Variants of an antibody Fv against the phosphocarrier protein NPr

The binder covers a largely helical surface of NPr, a phosphocarrier protein from Pseudomonadota. One helix presents alanines and an arginine, then glutamates farther along. Another offers a hydrophobic patch of methionine, isoleucine and leucine, and polar loops and strands form the rim.

Target: MTPTKQKLKIVNIKGLHARASAKLVEVVESFDAEATVSHDGQSANADSIMGLLMLAASNGSIIEVETRGPDADALGHAIAALVADKFGEGD

Starting Fv: VH: QVQLQQSGPRLVRPSQTLSLTCAISGDSITNSLAIWSWIRQSPSRGLEWLGSTRYALKWKNDYAVSVKSRITVNPDTSRNQFTLQLNSVTPEDTALYYCARVAIYDYGLSFDYWGQGTLVTVSS VL: QSALTQPASVSGSPGQSITISCTGTSSDVERLYAVSWYQQHPDKAPKVLLYDVSERPSGVSSRFSGSKSGNTASLTISGLQAEDQADYHCSSIADVHTWVFGGGTKLTVL

The predicted pose of the binder on its target:
Amino acid sequence: MTPTKQKLKIVNIKGLHARASAKLVEVVESFDAEATVSHDGQSANADSIMGLLMLAASNGSIIEVETRGPDADALGHAIAALVADKFGEGD
Amino acid sequence: QVQLQQSGPRLVRPSQTLSLTCAISGDSITNSLAIWSWIRQSPSRGLEWLGSTRYALKWKNDYAVSVKSRITVNPDTSRNQFTLQLNSVTPEDTALYYCARVAIYDYGLSFDYWGQGTLVTVSS
Amino acid sequence: QSALTQPASVSGSPGQSITISCTGTSSDVERLYAVSWYQQHPDKAPKVLLYDVSERPSGVSSRFSGSKSGNTASLTISGLQAEDQADYHCSSIADVHTWVFGGGTKLTVL
């Protein structure tokens, strides 16, 4: 399985805050894959709400997402869709 | 209204396992916007977070480094409760133990509901 | 290592304002992510007063306010009342897996 790596722009007003981080963790947990999220030289495993929150990725930030494992491609698409959907926020 | 009701023994001998239960009413232990935690309090250390369990599609546990080798937090969905097991206790584990819910808000996290507390004494 | 430093005690008179500080003294906590404040009366469990530095849960008096500057968060209690006499704890996320609490501040209302 080839890891995927992509850059995503945070487009929801609140950014990668606690609830958005929780939704990202839920998406990751629905796949047989892992993800690492990076911002400004800091990285966190996407199975940790607190780790994602500490990345401090605000609106307009570019995050880098790497997915690994059997479902890496599917997870990568799901994460991109979640970010593009503003983490389900109606801002 | 969310309520957390604690139960368990109040006296434990050194080297044994401390075991406490936290029963949840007014919320589900599988609420994906909640983290279920154990915290203890002593005069010398103040409030100290010990560990947590959280359900999304899987159970995830996190533990404080200071107790990581000795602690287990176990969810029980059928009884809507979770337990603390702390192995190999010493008198330094004597403390007032709380269970608490961490609520996940749009803007942050807080321990918004706490159990009543259980004073556990570890003595020989 | 990680630590949140609070003054051991503060005091004030009814009607006055007081401020309790919470300072992150290590690299793990100096950024003060997700700061929250808890009030604890004797023999009672802590009760949340503020989360995310300054947000008040429903039912918490507007006399309680919070701020953050640099590595220090502050809880301000205005219009001090006798029932405000309690211990006050701050907390923050220290690292991807842990919460840290400050040592607590005993508030005496004179």

Numbering is sequential along each chain and follows no antibody scheme. Binder residues are marked VH or VL, and unmarked residues belong to NPr. All structures and all shifts in binding are computed, with none measured.

At the start, CDR-H3 lies against K14 and the stretch from H17 to A22, CDR-H2 meets the acidic area around E26 and E29, and VL covers M50 and M54. Each mutant is built on and compared with the reference, the best design so far.

VL V96->E is predicted to bind more tightly than the starting Fv. The CDR-L3 valine rests on G51 and hydrogen bonds to S48 through its backbone. Glutamate keeps that bond, lies against S48 and adds a hydrogen bond to N45, while VH A56 slips off E26. A polar side chain seems to suit this rim, and the mutant becomes the reference.

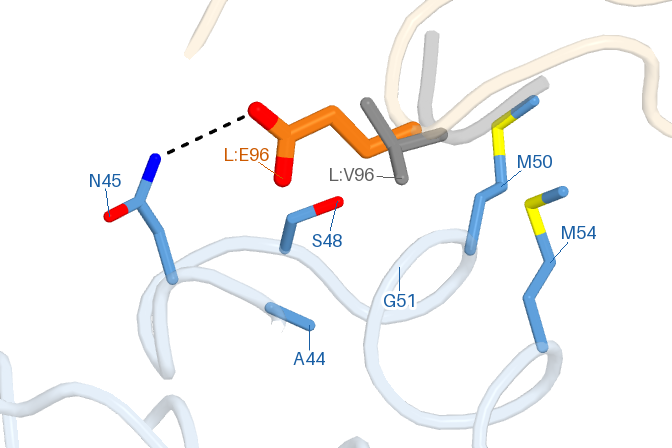
VL V96->E near N45, S48 and G51, with the old side chain gray, the new one orange and target residues blue. These views use one predicted model apiece and draw its polar contacts as dashes; the text goes by what most predictions agree on, which may be fewer bonds.

With VH I104->T, predicted affinity decreases sharply. This CDR-H3 isoleucine sits against A18 and A22, whose small side chains leave a nonpolar surface to cover. Threonine is shorter and more polar, which may be the cost, but the mutant cannot be placed reliably enough to read its contacts. Isoleucine stays.

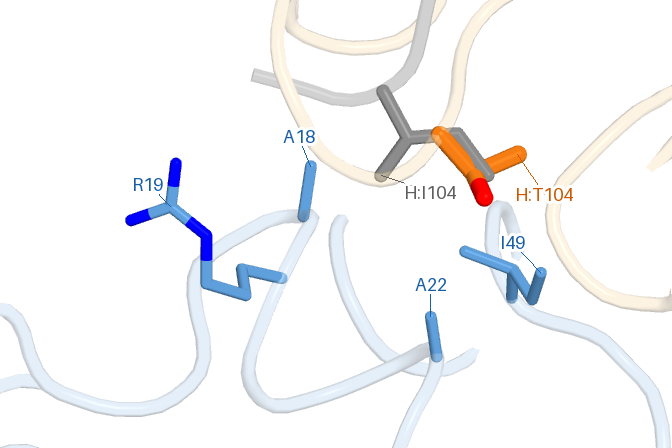
VH I104->T beside A18, R19, A22 and I49.

The calculation favors VH A56->S. In CDR-H2, alanine only grazes E29, whereas the serine hydroxyl hydrogen bonds to it. A small donor beside a carboxylate plausibly explains the gain, even though VL E96 loses its bond to N45. The change is carried forward.

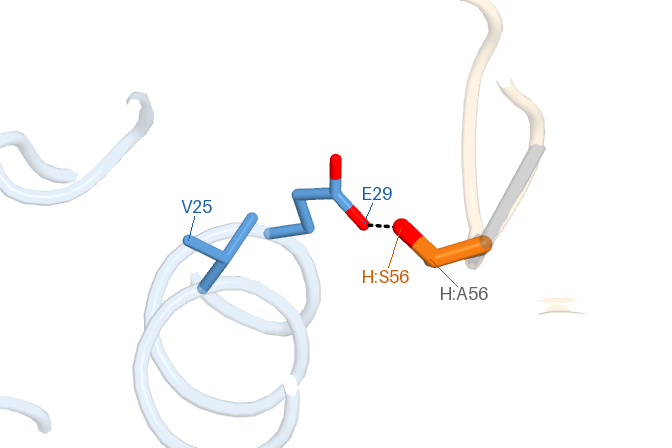
VH A56->S beside V25 and E29.

VH I104->L is predicted to be damaging and is dropped. Leucine makes a backbone hydrogen bond to R19 but gives up the packing on A18. VH L109 also leaves A18, and VH Y105 loses its backbone bond with R19. Since the two side chains are isomers, shape appears to matter as well as hydrophobicity.

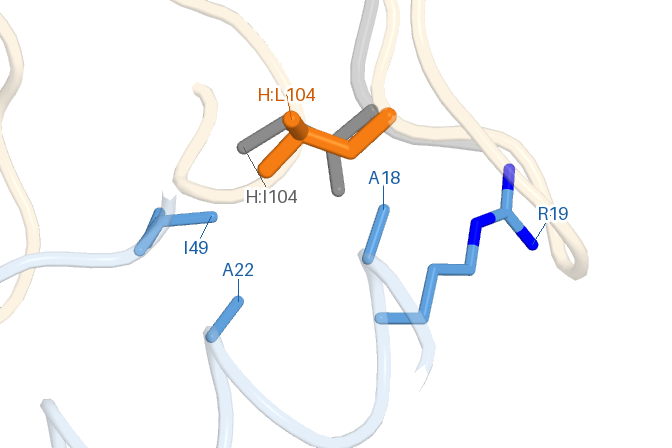
VH I104->L with A18, R19 and A22.

VH I104->S is strongly disfavored by the calculation. Serine removes most of the hydrocarbon that covers A18 and, like threonine, yields no trustworthy model of the complex. Both results suggest that a small polar residue cannot stand in for this isoleucine, which remains.

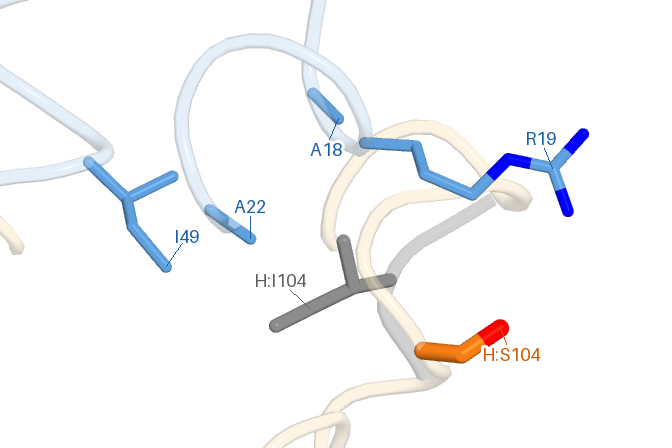
VH I104->S laid onto the earlier design's pose, near A18, R19 and A22.

VH L57->F is predicted to bind more weakly. The CDR-H2 leucine lies across E26, E29 and S30, with a backbone hydrogen bond to E29. Phenylalanine touches the same residues but loses the bond, perhaps because the rigid ring shifts the loop. The reference keeps leucine.

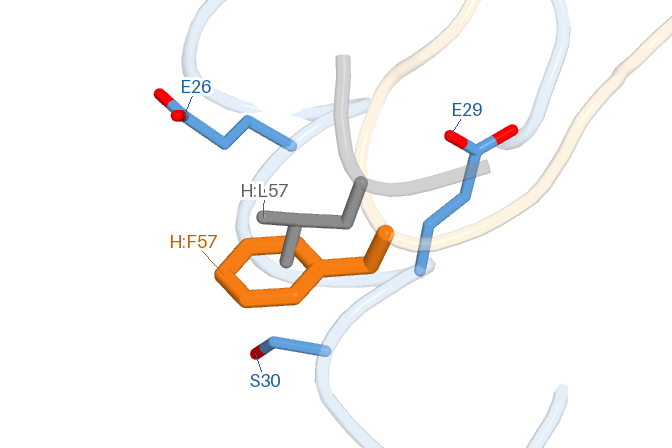
VH L57->F against E26, E29 and S30.

For VH Y107->S, predicted affinity increases. The CDR-H3 tyrosine leans on K14, while serine only brushes H17 and A18. R19 loses its backbone bond with VH Y105 and its salt bridge with VH D106, which now sits near the like charge of E89. These contacts do not explain the gain. The serine mutant is the new reference.

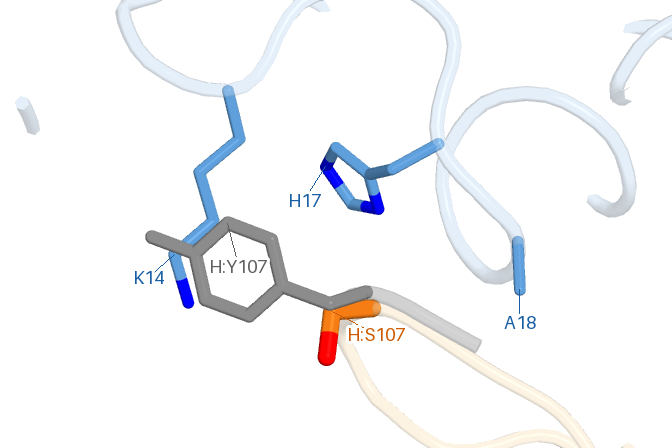
VH Y107->S near K14, H17 and A18.

VL Y33->R is predicted to be tolerated, with no clear gain. The CDR-L1 tyrosine contacts M54, and arginine does so too while also reaching A56. Its long aliphatic stem may substitute for the ring. The reference is unchanged.

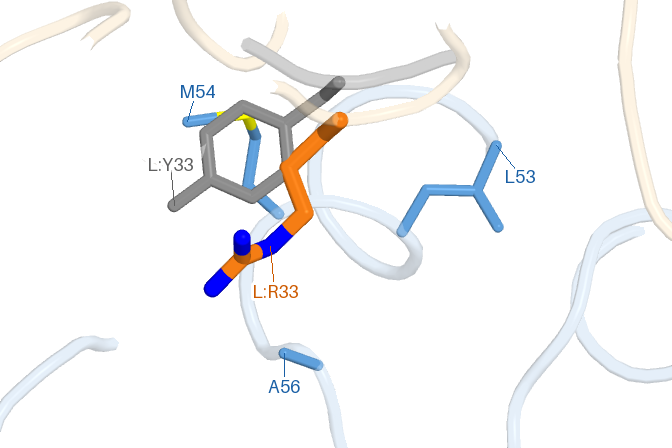
VL Y33->R beside L53, M54 and A56.

VH S107->W is inferior by the score. Where serine hardly meets the target, tryptophan packs against K14 and H17 and makes a backbone hydrogen bond to H17. The bonds from VH Y105 and VH D106 to R19 also return. Both aromatics thus make more contact than serine yet rank lower, hinting at a cost of bulk that the contacts do not show. Serine is kept.

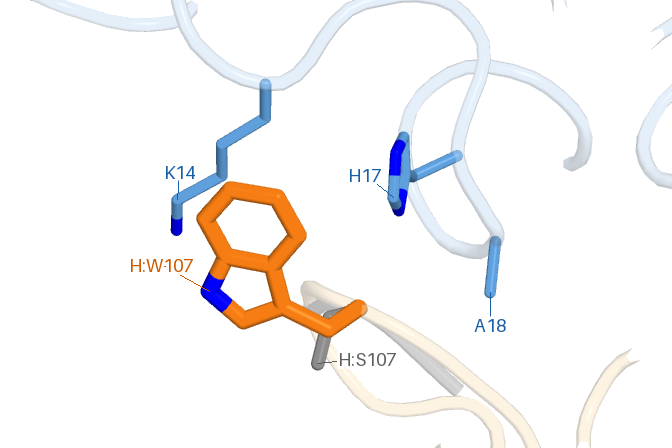
VH S107->W with K14, H17 and A18.

Made together, VL Y33->N and VL E96->D are predicted to be advantageous. The tyrosine contact with M54 and the glutamate backbone bond to S48 disappear, and neither new residue holds a lasting contact. Instead, VL L32 settles on M54, VL H97 meets G51, and VH S107 forms a backbone bond with A18. Shorter side chains may let their neighbors seat more closely, although neither change can be credited alone. Both enter the reference.

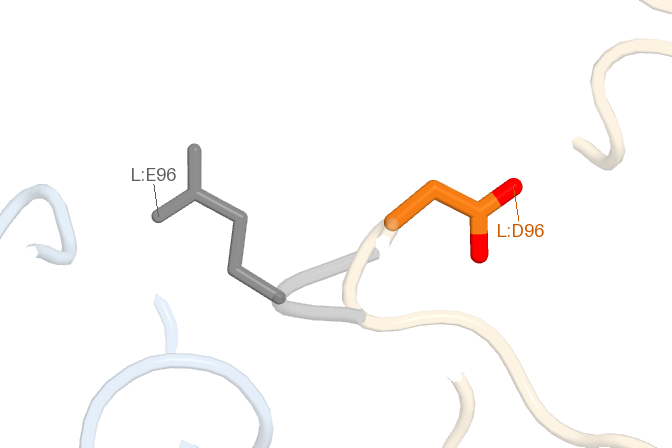
VL E96->D, with the old binder laid onto the new pose and no target residue close enough to draw.

The pair VH L33->Q and VL S27->I leaves predicted affinity about level. In CDR-H1, leucine rests on R19 and glutamine only skims it. In CDR-L1, serine has a faint contact with M54 that isoleucine does not sustain. VL R31 gains a hydrogen bond to the M54 backbone. The effects may be small or may cancel, and neither change is kept.

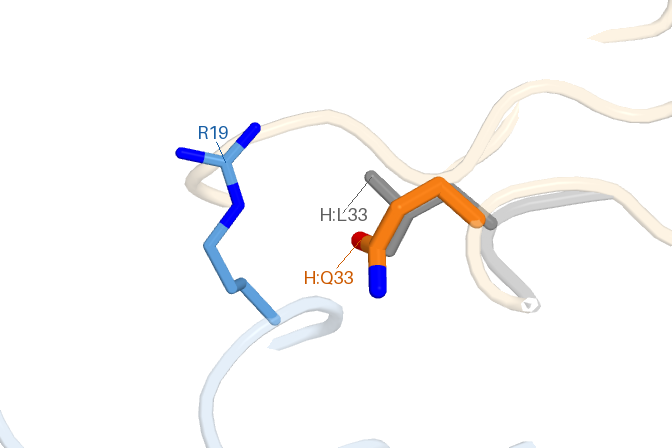
VH L33->Q beside R19.

VH L109->Q is disfavored by the calculation. This CDR-H3 leucine spans A18 and L53, linking the two helices, and glutamine scarcely reaches either. VH I104 picks up I49, but the backbone bonds from VH I104 and VH D106 to R19 and from VH S107 to A18 are lost. Leucine, which stays, probably acts as a nonpolar anchor for the loop.

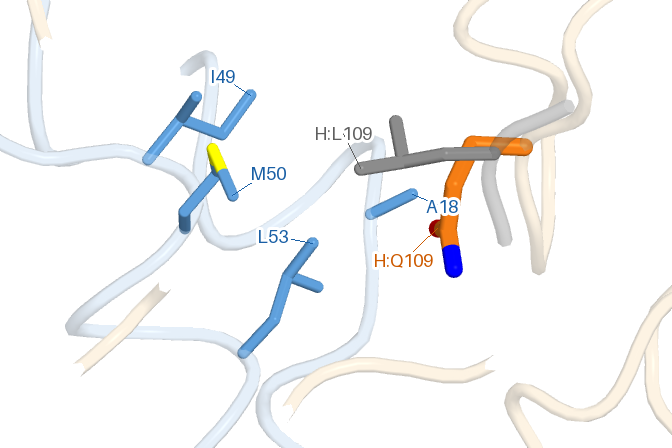
VH L109->Q among A18, I49, M50 and L53.

Predicted affinity decreases with VH K58->W. The CDR-H2 lysine lies against E29, and tryptophan keeps that contact and adds a hydrogen bond. The contacts alone do not account for the loss, though removing a positive charge beside an acidic surface may contribute. Lysine is retained.

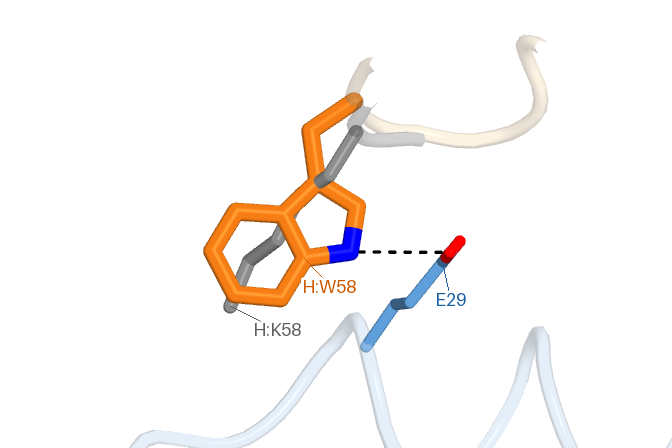
VH K58->W next to E29.

VH S56->R is roughly equal to the reference by the score. Arginine trades the serine bond to E29 for a salt bridge with E26, packing on A22 and a hydrogen bond to the A22 backbone. VH R54 leaves I49 to pair with E29 and bond to the D47 backbone, and VH K58 gains a backbone bond to E29. This looks like an alternative polar network of similar worth, and serine stays.

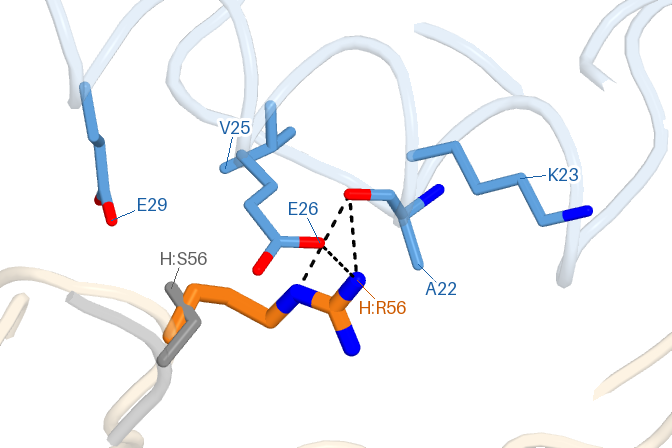
VH S56->R near A22, E26 and E29.

VL I93->W is predicted to be neutral. Both side chains reach from CDR-L3 onto M50, L53 and M54. New backbone bonds join VH D106 to A18 and VL D96 to S48, but VH L109 comes off A18, and VL H97 off G51 and M54. The patch seems to accept a larger hydrophobe at the expense of neighboring contacts. The change is not adopted.

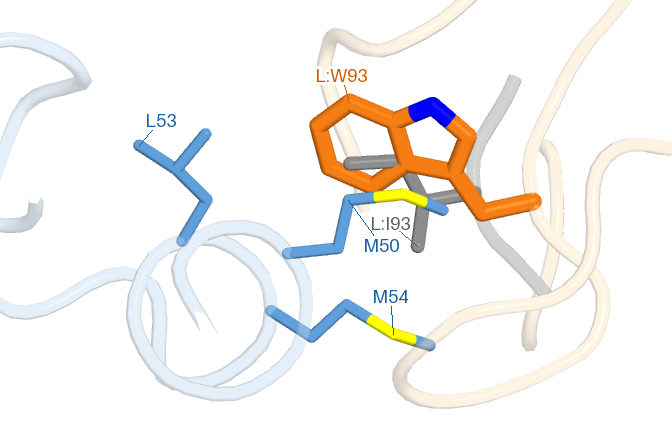
VL I93->W against M50, L53 and M54.

The VH G108->V mutant is predicted to bind more weakly. Neither residue does more than brush A18. Elsewhere, VH L33 loses its packing on R19 and VH I104 its backbone bond there, although VL R31 gains a bond to the M54 backbone. Glycine may permit a CDR-H3 conformation that branched valine resists, and it is kept.

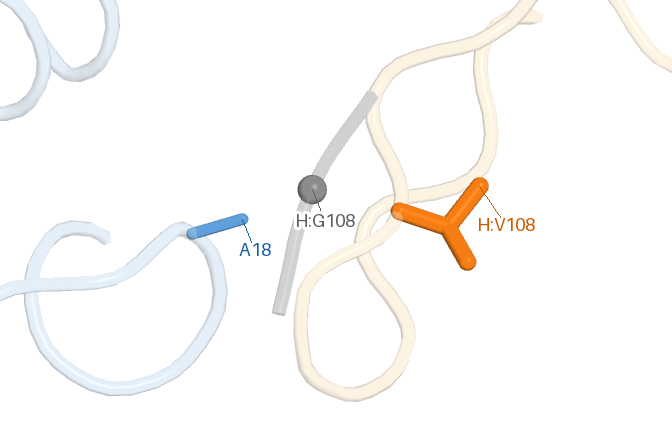
VH G108->V beside A18.

VL A94->M makes little difference to predicted affinity. Alanine and methionine alike only graze M54, so the longer CDR-L3 side chain apparently finds nothing more to cover. VL R31 bonds to the M54 backbone and VL L32 reaches A56, without net benefit. The reference stands.

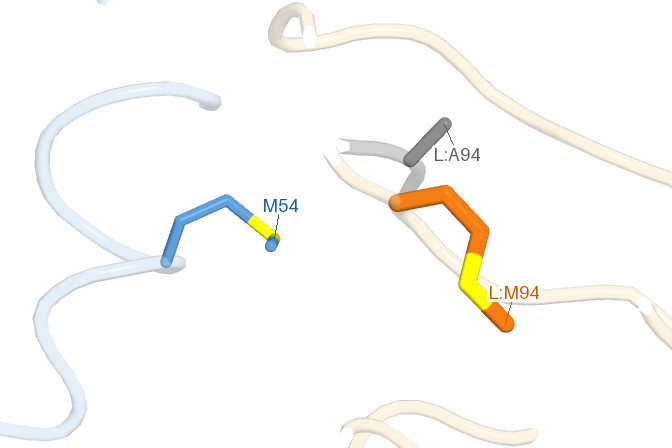
VL A94->M near M54.

Combining VH S56->Y with VL I93->V is predicted to be severely damaging. Tyrosine spreads over A22, V25, E26, E29 and I49 but lacks the serine hydrogen bond to E29. Valine holds M50 and M54 but falls short of L53, and VL H97 loses M54. VH R54 and VH K58 rearrange as in the tolerated VH S56->R, so that shift alone is an unlikely cause. A ring crowding the glutamates or thinner hydrophobic packing could be responsible, but the pair does not separate them. Both are discarded.

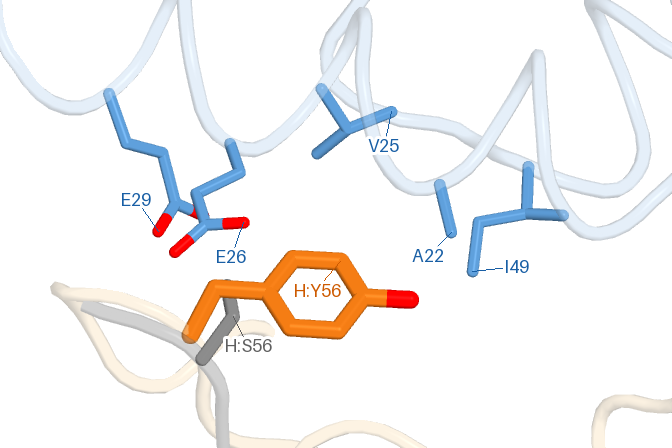
VH S56->Y among A22, V25, E26, E29 and I49.

The best design overall carries VH A56->S, VH Y107->S, VL Y33->N and VL V96->D, the last by way of glutamate. It is far superior to the starting Fv by the score, and its interface is modelled with confidence.

Final Fv: VH: QVQLQQSGPRLVRPSQTLSLTCAISGDSITNSLAIWSWIRQSPSRGLEWLGSTRYSLKWKNDYAVSVKSRITVNPDTSRNQFTLQLNSVTPEDTALYYCARVAIYDSGLSFDYWGQGTLVTVSS VL: QSALTQPASVSGSPGQSITISCTGTSSDVERLNAVSWYQQHPDKAPKVLLYDVSERPSGVSSRFSGSKSGNTASLTISGLQAEDQADYHCSSIADDHTWVFGGGTKLTVL

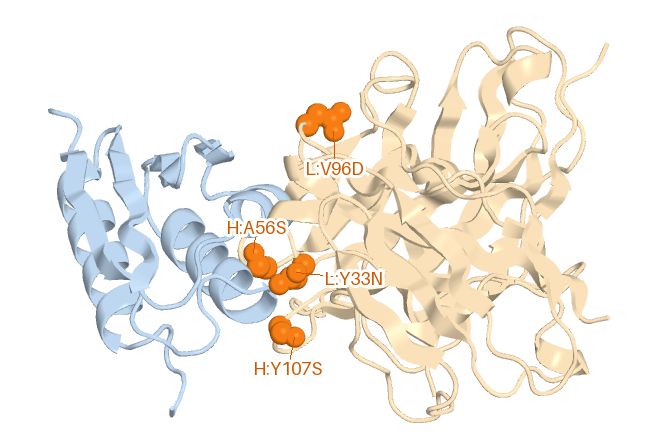
The whole final complex, with NPr pale blue, the binder pale orange and side chains that differ from the start as orange spheres.

Against NPr, the predictions favor a CDR-H3 with well-fitted nonpolar side chains over A18: isoleucine at VH 104 and leucine at VH 109, which also reaches L53. Around them, the loop backbone hydrogen bonds to H17, A18 and R19, and VH D106 pairs with K14. Small residues do best between these anchors, with serine at VH 107 and glycine at VH 108.

At the acidic end of that helix, the calculation prefers a hydrogen bond donor at VH 56, either serine or arginine, with leucine at VH 57 and lysine at VH 58 against E29. The patch of M50, L53 and M54 takes nonpolar and aromatic cover from VL L32, VL I93, VL H97 and VL W99, with tryptophan also tolerated at VL 93. At the rim, VL R31 pairs with D40, and short polar residues at VL 33 and VL 96 are favored as a pair.

The predictions argue against polar replacements at VH 104 or VH 109, even leucine at VH 104, aromatics at VH 57, VH 58 or VH 107, valine at VH 108, and tyrosine at VH 56 combined with valine at VL 93. On this surface, a larger side chain that touches more of the target often brings no gain in predicted affinity.